# A nanobody against a Streptomyces ferric uptake regulator family protein

The surface covered by this nanobody consisted of the target's N-terminal loop, the helix that follows it, and a few neighboring residues from later in the chain. The target was a ferric uptake regulator family protein from Streptomyces, and the sequence used may represent only one domain. All structures and binding outcomes described here came from computer modeling, and none was measured.

Target sequence: MITPPRWGCAEWRRENLLAAISEQGGEWTVGRVKQIYRRWLRRHIYRHTIRLDLARLHRDGHLDRHGDGTPRRFYTLRQEGATS

Starting nanobody sequence: EVQLVESGGGLVQPGGSLRLSCAASGRTKITPAMGWFRQAPGQEREFVALIGKHFGTTDYSDSAKGRFTISRDNAKNTVYLQMNSLKPEDTGVYFCAAENILGFDDFYWGQGTQVTVSS

Residues are numbered sequentially along each chain, without an antibody numbering scheme. In the starting model, the binder's CDR1 lay along the target helix near N16, A19 and E23, while CDR2 gathered around target W12 and E15. CDR3 reached from target R6 across to R39, W40 and R42, and framework residues met the target's N-terminus.

Each candidate carried one or more mutations in the binder and was compared with the template, meaning the best design up to that point. The starting nanobody was the first template.

## CDR2 and CDR1 beside the target helix

The first candidate carried G52P in CDR2, where the glycine only grazed target W12 and E15. The mutation was predicted to diminish binding sharply. No reliable bound arrangement emerged, so there were no new contacts to inspect. Glycine takes up almost no room and permits unusual backbone angles, and proline may have violated either requirement.

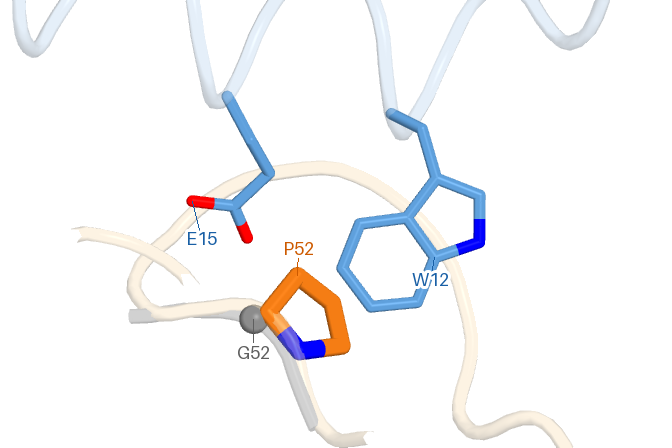
G52P beside target W12 and E15, with the variant laid onto the earlier design's pose, the old side chain in gray, the new one in orange and target residues in blue. The close-ups each come from a single predicted structure, whose polar contacts are dashed; the description keeps to bonds found in a majority of the models.

R27V altered a CDR1 arginine that formed a salt bridge with target E23. This candidate underperformed in silico, and its position on the target was uncertain. Valine is short and uncharged, so losing the ion pair was a plausible cause.

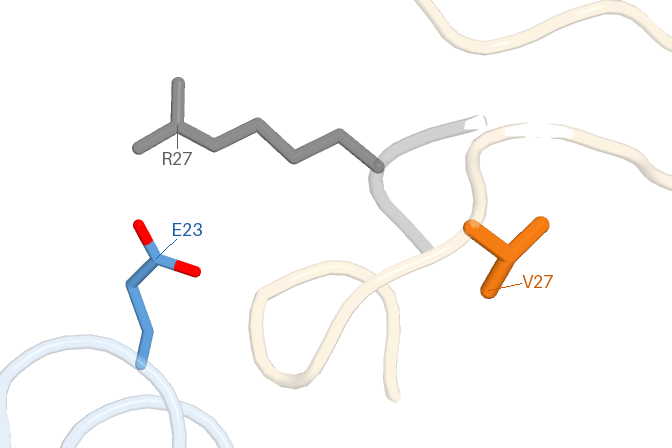
R27V near target E23, with the variant laid onto the earlier design's pose.

R27L put a leucine in place of the same salt-bridging arginine. Predicted binding was reduced, again without a dependable model of the complex. The two results together suggested that hydrophobic bulk could not stand in for a positive charge opposite target E23.

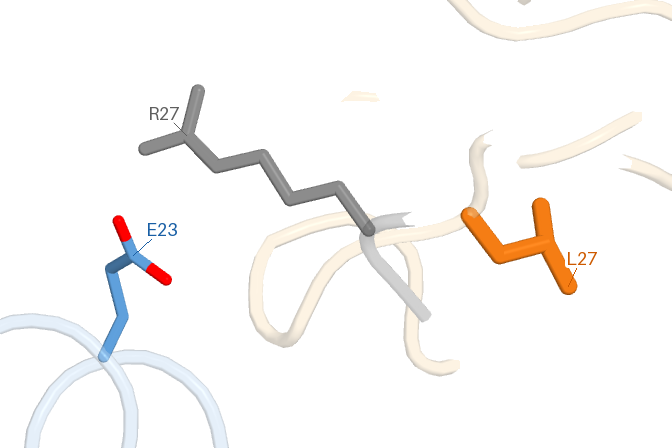
R27L and target E23.

## CDR3 at the N-terminal loop, and the adjoining CDR2

E99R reversed the charge of a CDR3 residue that had rested against target R6 and formed a salt bridge with it. The candidate was predicted to bind far more tightly and became the template. The new arginine lay against target W7. Binder A33 and L50 also gained contact with W7, and L50 exchanged target R6 for P5. Arginine's long chain and flat, charged tip suit an aromatic ring, and drawing W7 into the interface apparently outweighed the lost salt bridge.

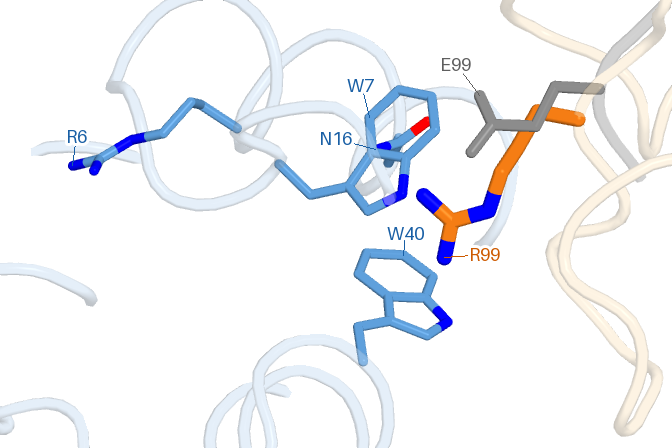
E99R with target R6, W7, N16 and W40.

The next candidate combined G52K with F107W. Binder G52 lightly touched target W12 and E15, while F107 in CDR3 sat against target P5 and W7. The pair was predicted to impair binding severely, and the complex could not be modeled with confidence. Given the proline result, a lysine at position 52 was a reasonable suspect, but the effect of the tryptophan could not be separated from it.

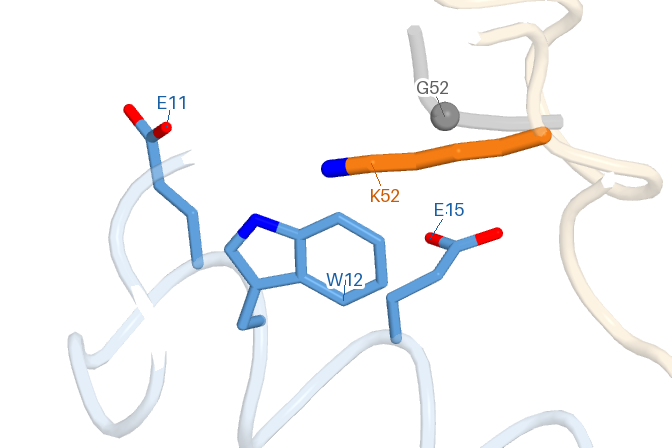
G52K with target E11, W12 and E15.

## The helix face and its flanking loops

K29S shortened a CDR1 lysine that had only marginal contact with target A19, S22 and E23. Predicted binding was essentially unchanged, and the template, with R99, was retained. The serine made a hydrogen bond to target E23, and binder D59 gained a salt bridge with target R6. These additions brought no evident benefit, perhaps because exposed polar groups are satisfied about as well by water.

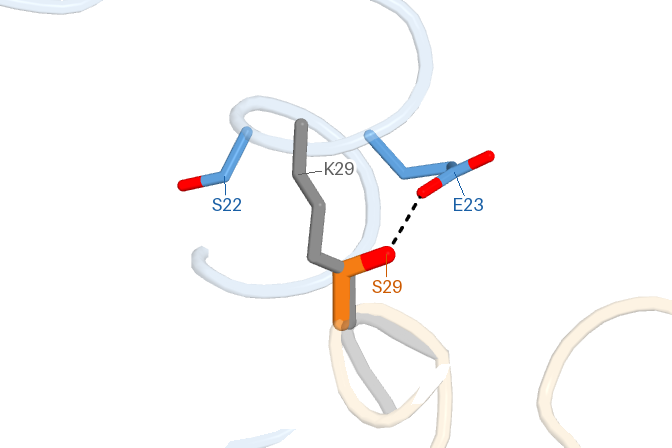
K29S with target S22 and E23.

R99D and D106V were introduced together in CDR3. The arginine had lain against target W7, whereas the aspartate at 106 had no consistent partner on the target. This candidate underperformed in silico by a wide margin. D99 merely brushed target N16, and V106 made no lasting contact either. Binder A33 and L50 lost their hold on W7, and L50 also left target P5. The contacts gained with E99R had thus disappeared, which pointed to the short acidic side chain at 99, although an effect of V106 on the loop could not be excluded.

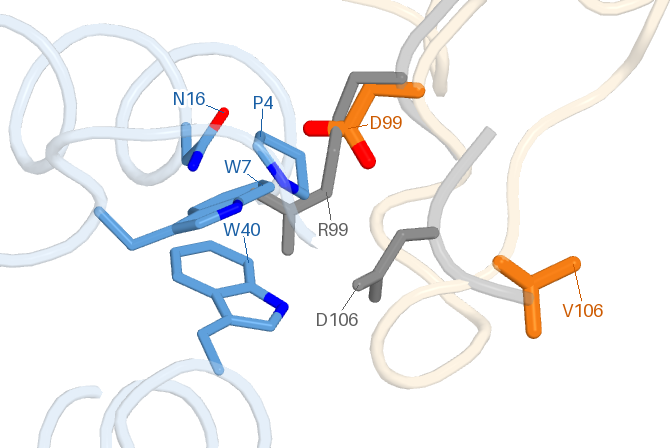
R99D and D106V with target P4, W7, N16 and W40.

P32T replaced a CDR1 proline that nestled against target N16 and A19. The mutation was predicted to diminish binding. Threonine kept only the A19 contact. Binder R27 and I30 both lost target E23, and I101 lost target N16, despite new hydrogen bonds from binder T57 to target E15 and from D59 to the backbone of target R6. The rigid proline ring may have helped seat CDR1 against the helix.

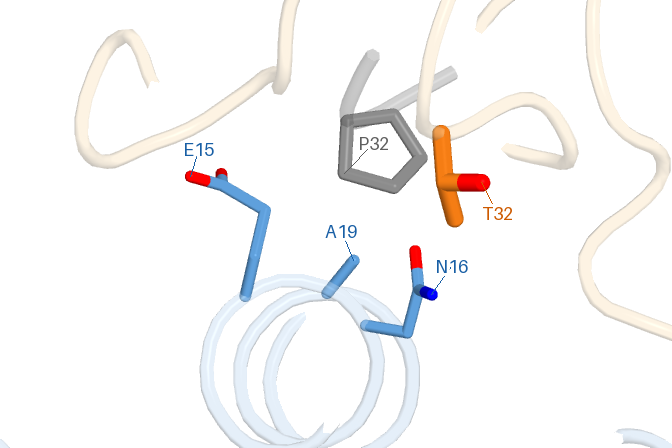
P32T with target E15, N16 and A19.

Another candidate joined K29S and P32T, changing both the lysine at the fringe of target E23 and the proline against N16 and A19. It was predicted to bind more weakly than the template. S29 hydrogen-bonded to target E23 and T32 to target N16, while binder F107 lost contact with target W7. Since K29S alone had been neutral and P32T alone unfavorable, removing the proline was the likelier cause. Even with a hydrogen bond, threonine did not seem to replace the fit of the ring.

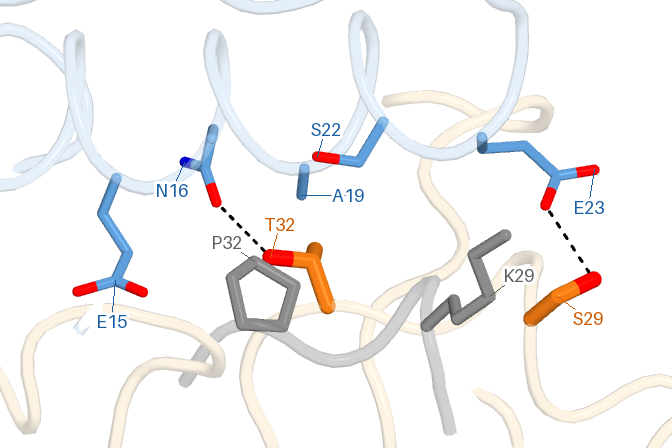
P32T and K29S with target E15, N16, A19, S22 and E23.

G52Y placed an aromatic ring at the CDR2 glycine that skimmed target W12 and E15. Predicted binding was greatly reduced, and no trustworthy pose was found. With two very different single replacements giving the same result, the sparse contacts of G52 looked less like spare room than like a need for a very small or flexible residue.

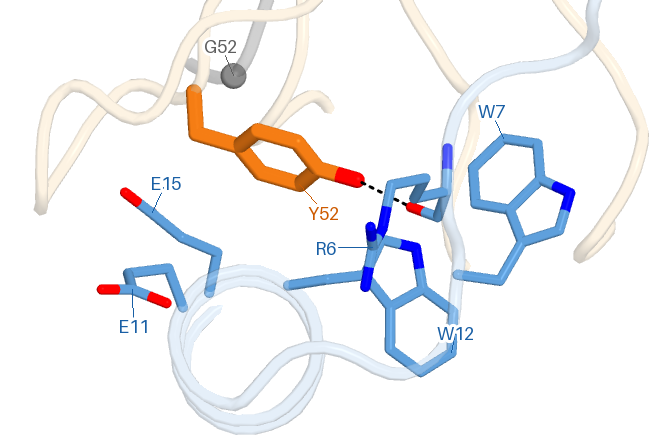
G52Y with target R6, W7, E11, W12 and E15.

I101T and L102T made two neighboring CDR3 residues polar. The isoleucine had fitted among target N16, A19, A20 and W40, with backbone hydrogen bonds to R39 and W40, and the leucine's backbone had bonded to target R39. The double mutation was predicted to impair binding. T101 kept its contact and backbone bond with W40 but no longer reached the three helix residues, and T102 only just met R39. Binder D59 picked up a contact with target P5. Threonine was probably too small and polar to fill the space between the helix and W40, though neither mutation was examined alone.

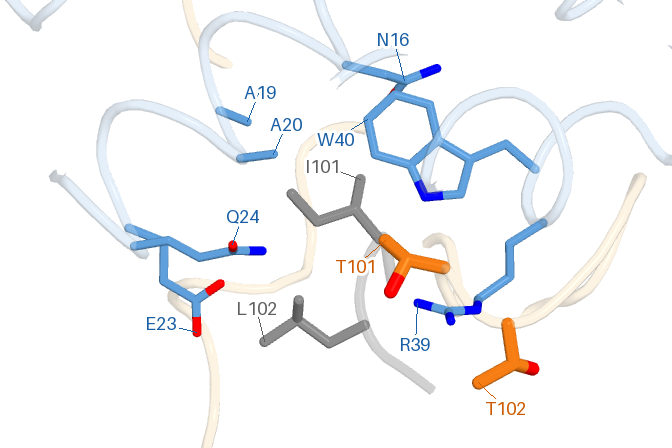
I101T and L102T with target N16, A19, A20, E23, Q24, R39 and W40.

## CDR2 and CDR3 around the target's tryptophans

F107I exchanged the CDR3 phenylalanine lying on target P5 and W7 for a branched aliphatic residue. The candidate underperformed in silico. Isoleucine reached neither partner and made only a glancing contact with target I2. Hydrophobicity alone appeared insufficient here, presumably because a broad aromatic face better matches proline and tryptophan rings.

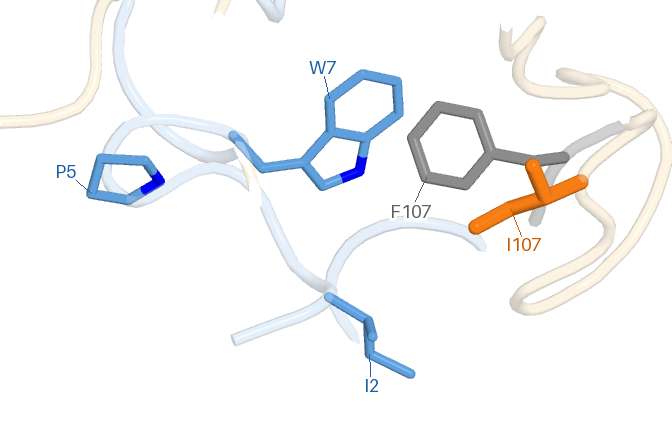
F107I with target I2, P5 and W7.

G52M and T57H changed two CDR2 residues, the glycine close to target W12 and E15 and a threonine in contact with target E11 and W12. The candidate was predicted to bind much more weakly, and its placement on the target remained unresolved. This matched every other replacement of G52, so little could be concluded about histidine at 57.

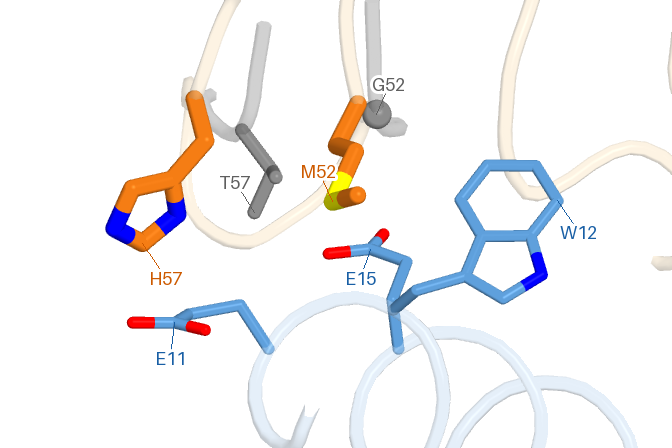
G52M and T57H with target E11, W12 and E15.

F55R was paired with D59E, also in CDR2. The phenylalanine had been surrounded by target R14, E15, L18, L57 and H62, with a backbone hydrogen bond to E15, and the aspartate had hydrogen-bonded to target W12. Predicted binding was reduced. R55 preserved most of the contacts and added a salt bridge to target D60 and a hydrogen bond to H62, but it brought its positive charge close to target R14 and R56. E59 touched target P5 and W12 without the former hydrogen bond. Elsewhere, binder F47 gained target T3 and P4, while L50 lost target W7, and P32 and I101 lost target N16. Charge repulsion in a partly hydrophobic pocket may have been responsible, as may the longer acid at 59.

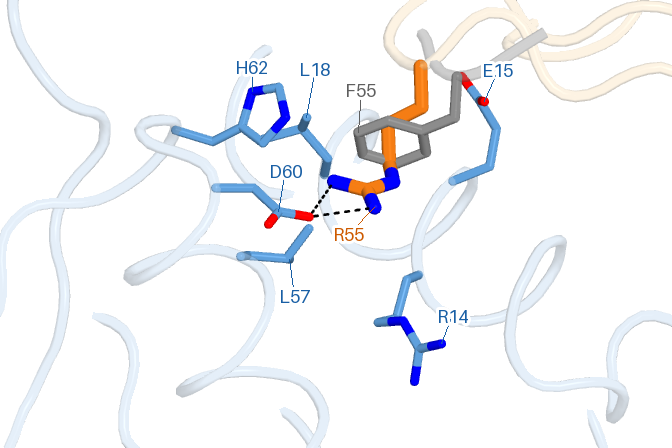
F55R with target R14, E15, L18, L57, D60 and H62.

R99F and F107W altered two CDR3 residues that shared target W7, with the phenylalanine at 107 also touching target P5. Together they were predicted to boost binding substantially, and this candidate became the template. F99 contacted target W7, N16 and W40, while W107 lay against target P4 and W7. Binder F37, F47 and L50 all gained contact with P4, though L50 gave up P5. The rings seemed to form a hydrophobic cluster linking the target's N-terminal loop to its helical surface. The gain belonged to the pair, since neither mutation was isolated. It also suggested that G52K had been the liability in the earlier candidate containing F107W.

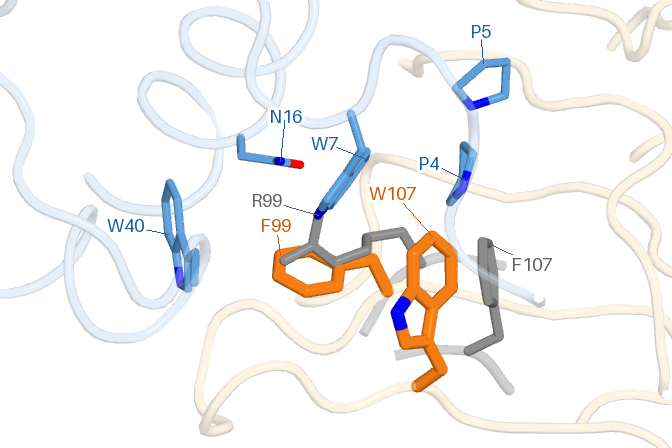
R99F and F107W with target P4, P5, W7, N16 and W40.

D59N and W107P were made on this new template. Binder D59 had formed a salt bridge with target R6 and a hydrogen bond with W12, and W107 had covered target P4 and W7. The combination was predicted to diminish binding greatly. N59 bonded to the backbone of target P5 and touched W12, but the salt bridge was gone, and P107 made only faint contact with target I2. Binder F37 lost target P4 and F99 lost target N16, while F99 gained P4 and binder L102 and F104 found new contacts with target I36 and W40, respectively. Removing the charge, removing the large ring and constraining the CDR3 backbone could each have contributed.

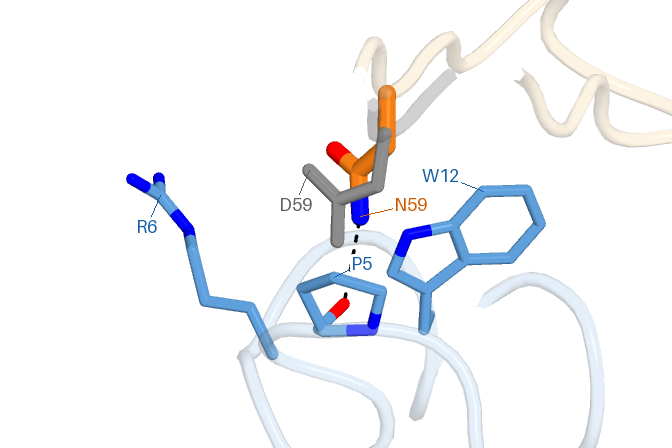
D59N with target P5, R6 and W12.

K53R was combined with W107F. The CDR2 lysine had bonded to target E15 through its backbone, and the tryptophan had rested on target P4 and W7. Predicted binding fell far below that of the template. R53 kept the backbone bond, but F107 made no persistent contact with the target. Binder A33 lost target W7, and F37 and F47 lost target P4, while W109 gained target I2. These losses clustered around position 107, suggesting that alongside F99 the larger tryptophan ring was needed to hold the N-terminal loop. A contribution from K53R remained possible.

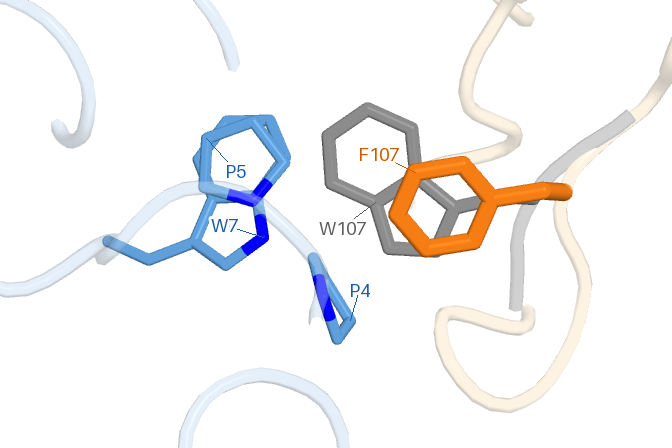
W107F with target P4, P5 and W7.

## The resulting complex

The best design overall was the candidate carrying F99 and W107. It differed from the starting nanobody by E99F, reached by way of arginine, and F107W. It far outperformed the start in silico, and its interface was modeled with confidence.

Final nanobody sequence: EVQLVESGGGLVQPGGSLRLSCAASGRTKITPAMGWFRQAPGQEREFVALIGKHFGTTDYSDSAKGRFTISRDNAKNTVYLQMNSLKPEDTGVYFCAAFNILGFDDWYWGQGTQVTVSS

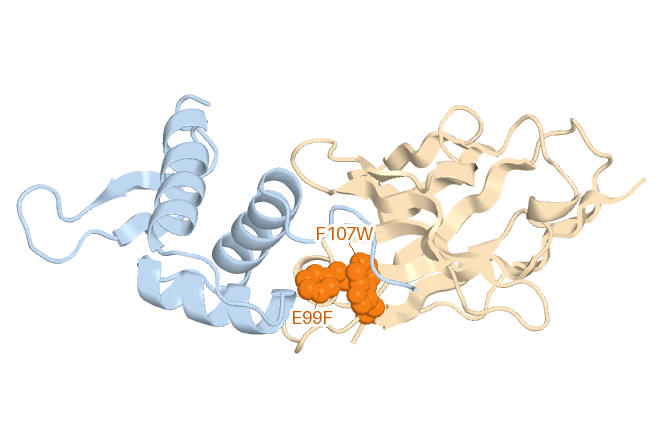
The whole final complex, with the target in pale blue, the binder in pale orange and the side chains that differ from the start as orange spheres.

## What the target asks of a binder

Above all, the predictions favored enclosing target P4 and W7 with large, flat side chains. The best arrangement paired phenylalanine at binder position 99 with tryptophan at 107, supported by A33, F37, F47 and L50. Arginine at 99 was also preferred to the original glutamate. Designs with an acid at 99, or with isoleucine or proline at 107, fared worse than their counterparts.

Along the target helix, the predictions favored arginine at binder position 27 opposite target E23, proline at 32 against N16 and A19, and glycine at 52 beside W12 and E15. Every candidate that replaced this glycine showed a large predicted loss, whereas position 29 tolerated serine. On the weaker evidence of paired mutations, the models also favored hydrophobic I101 between the helix and target W40, uncharged F55 in the pocket by target R14 and L18, and acidic D59 near target R6 and W12. Binder positions 53 to 55 held target E15 through backbone hydrogen bonds, and F104 and D105 met target R39 and R42, although those two were never varied.

The changes to avoid, according to these predictions, were adding a side chain at 52, removing the charge at 27, and trading close-fitting nonpolar residues for polar ones, even when the replacement offered a new hydrogen bond.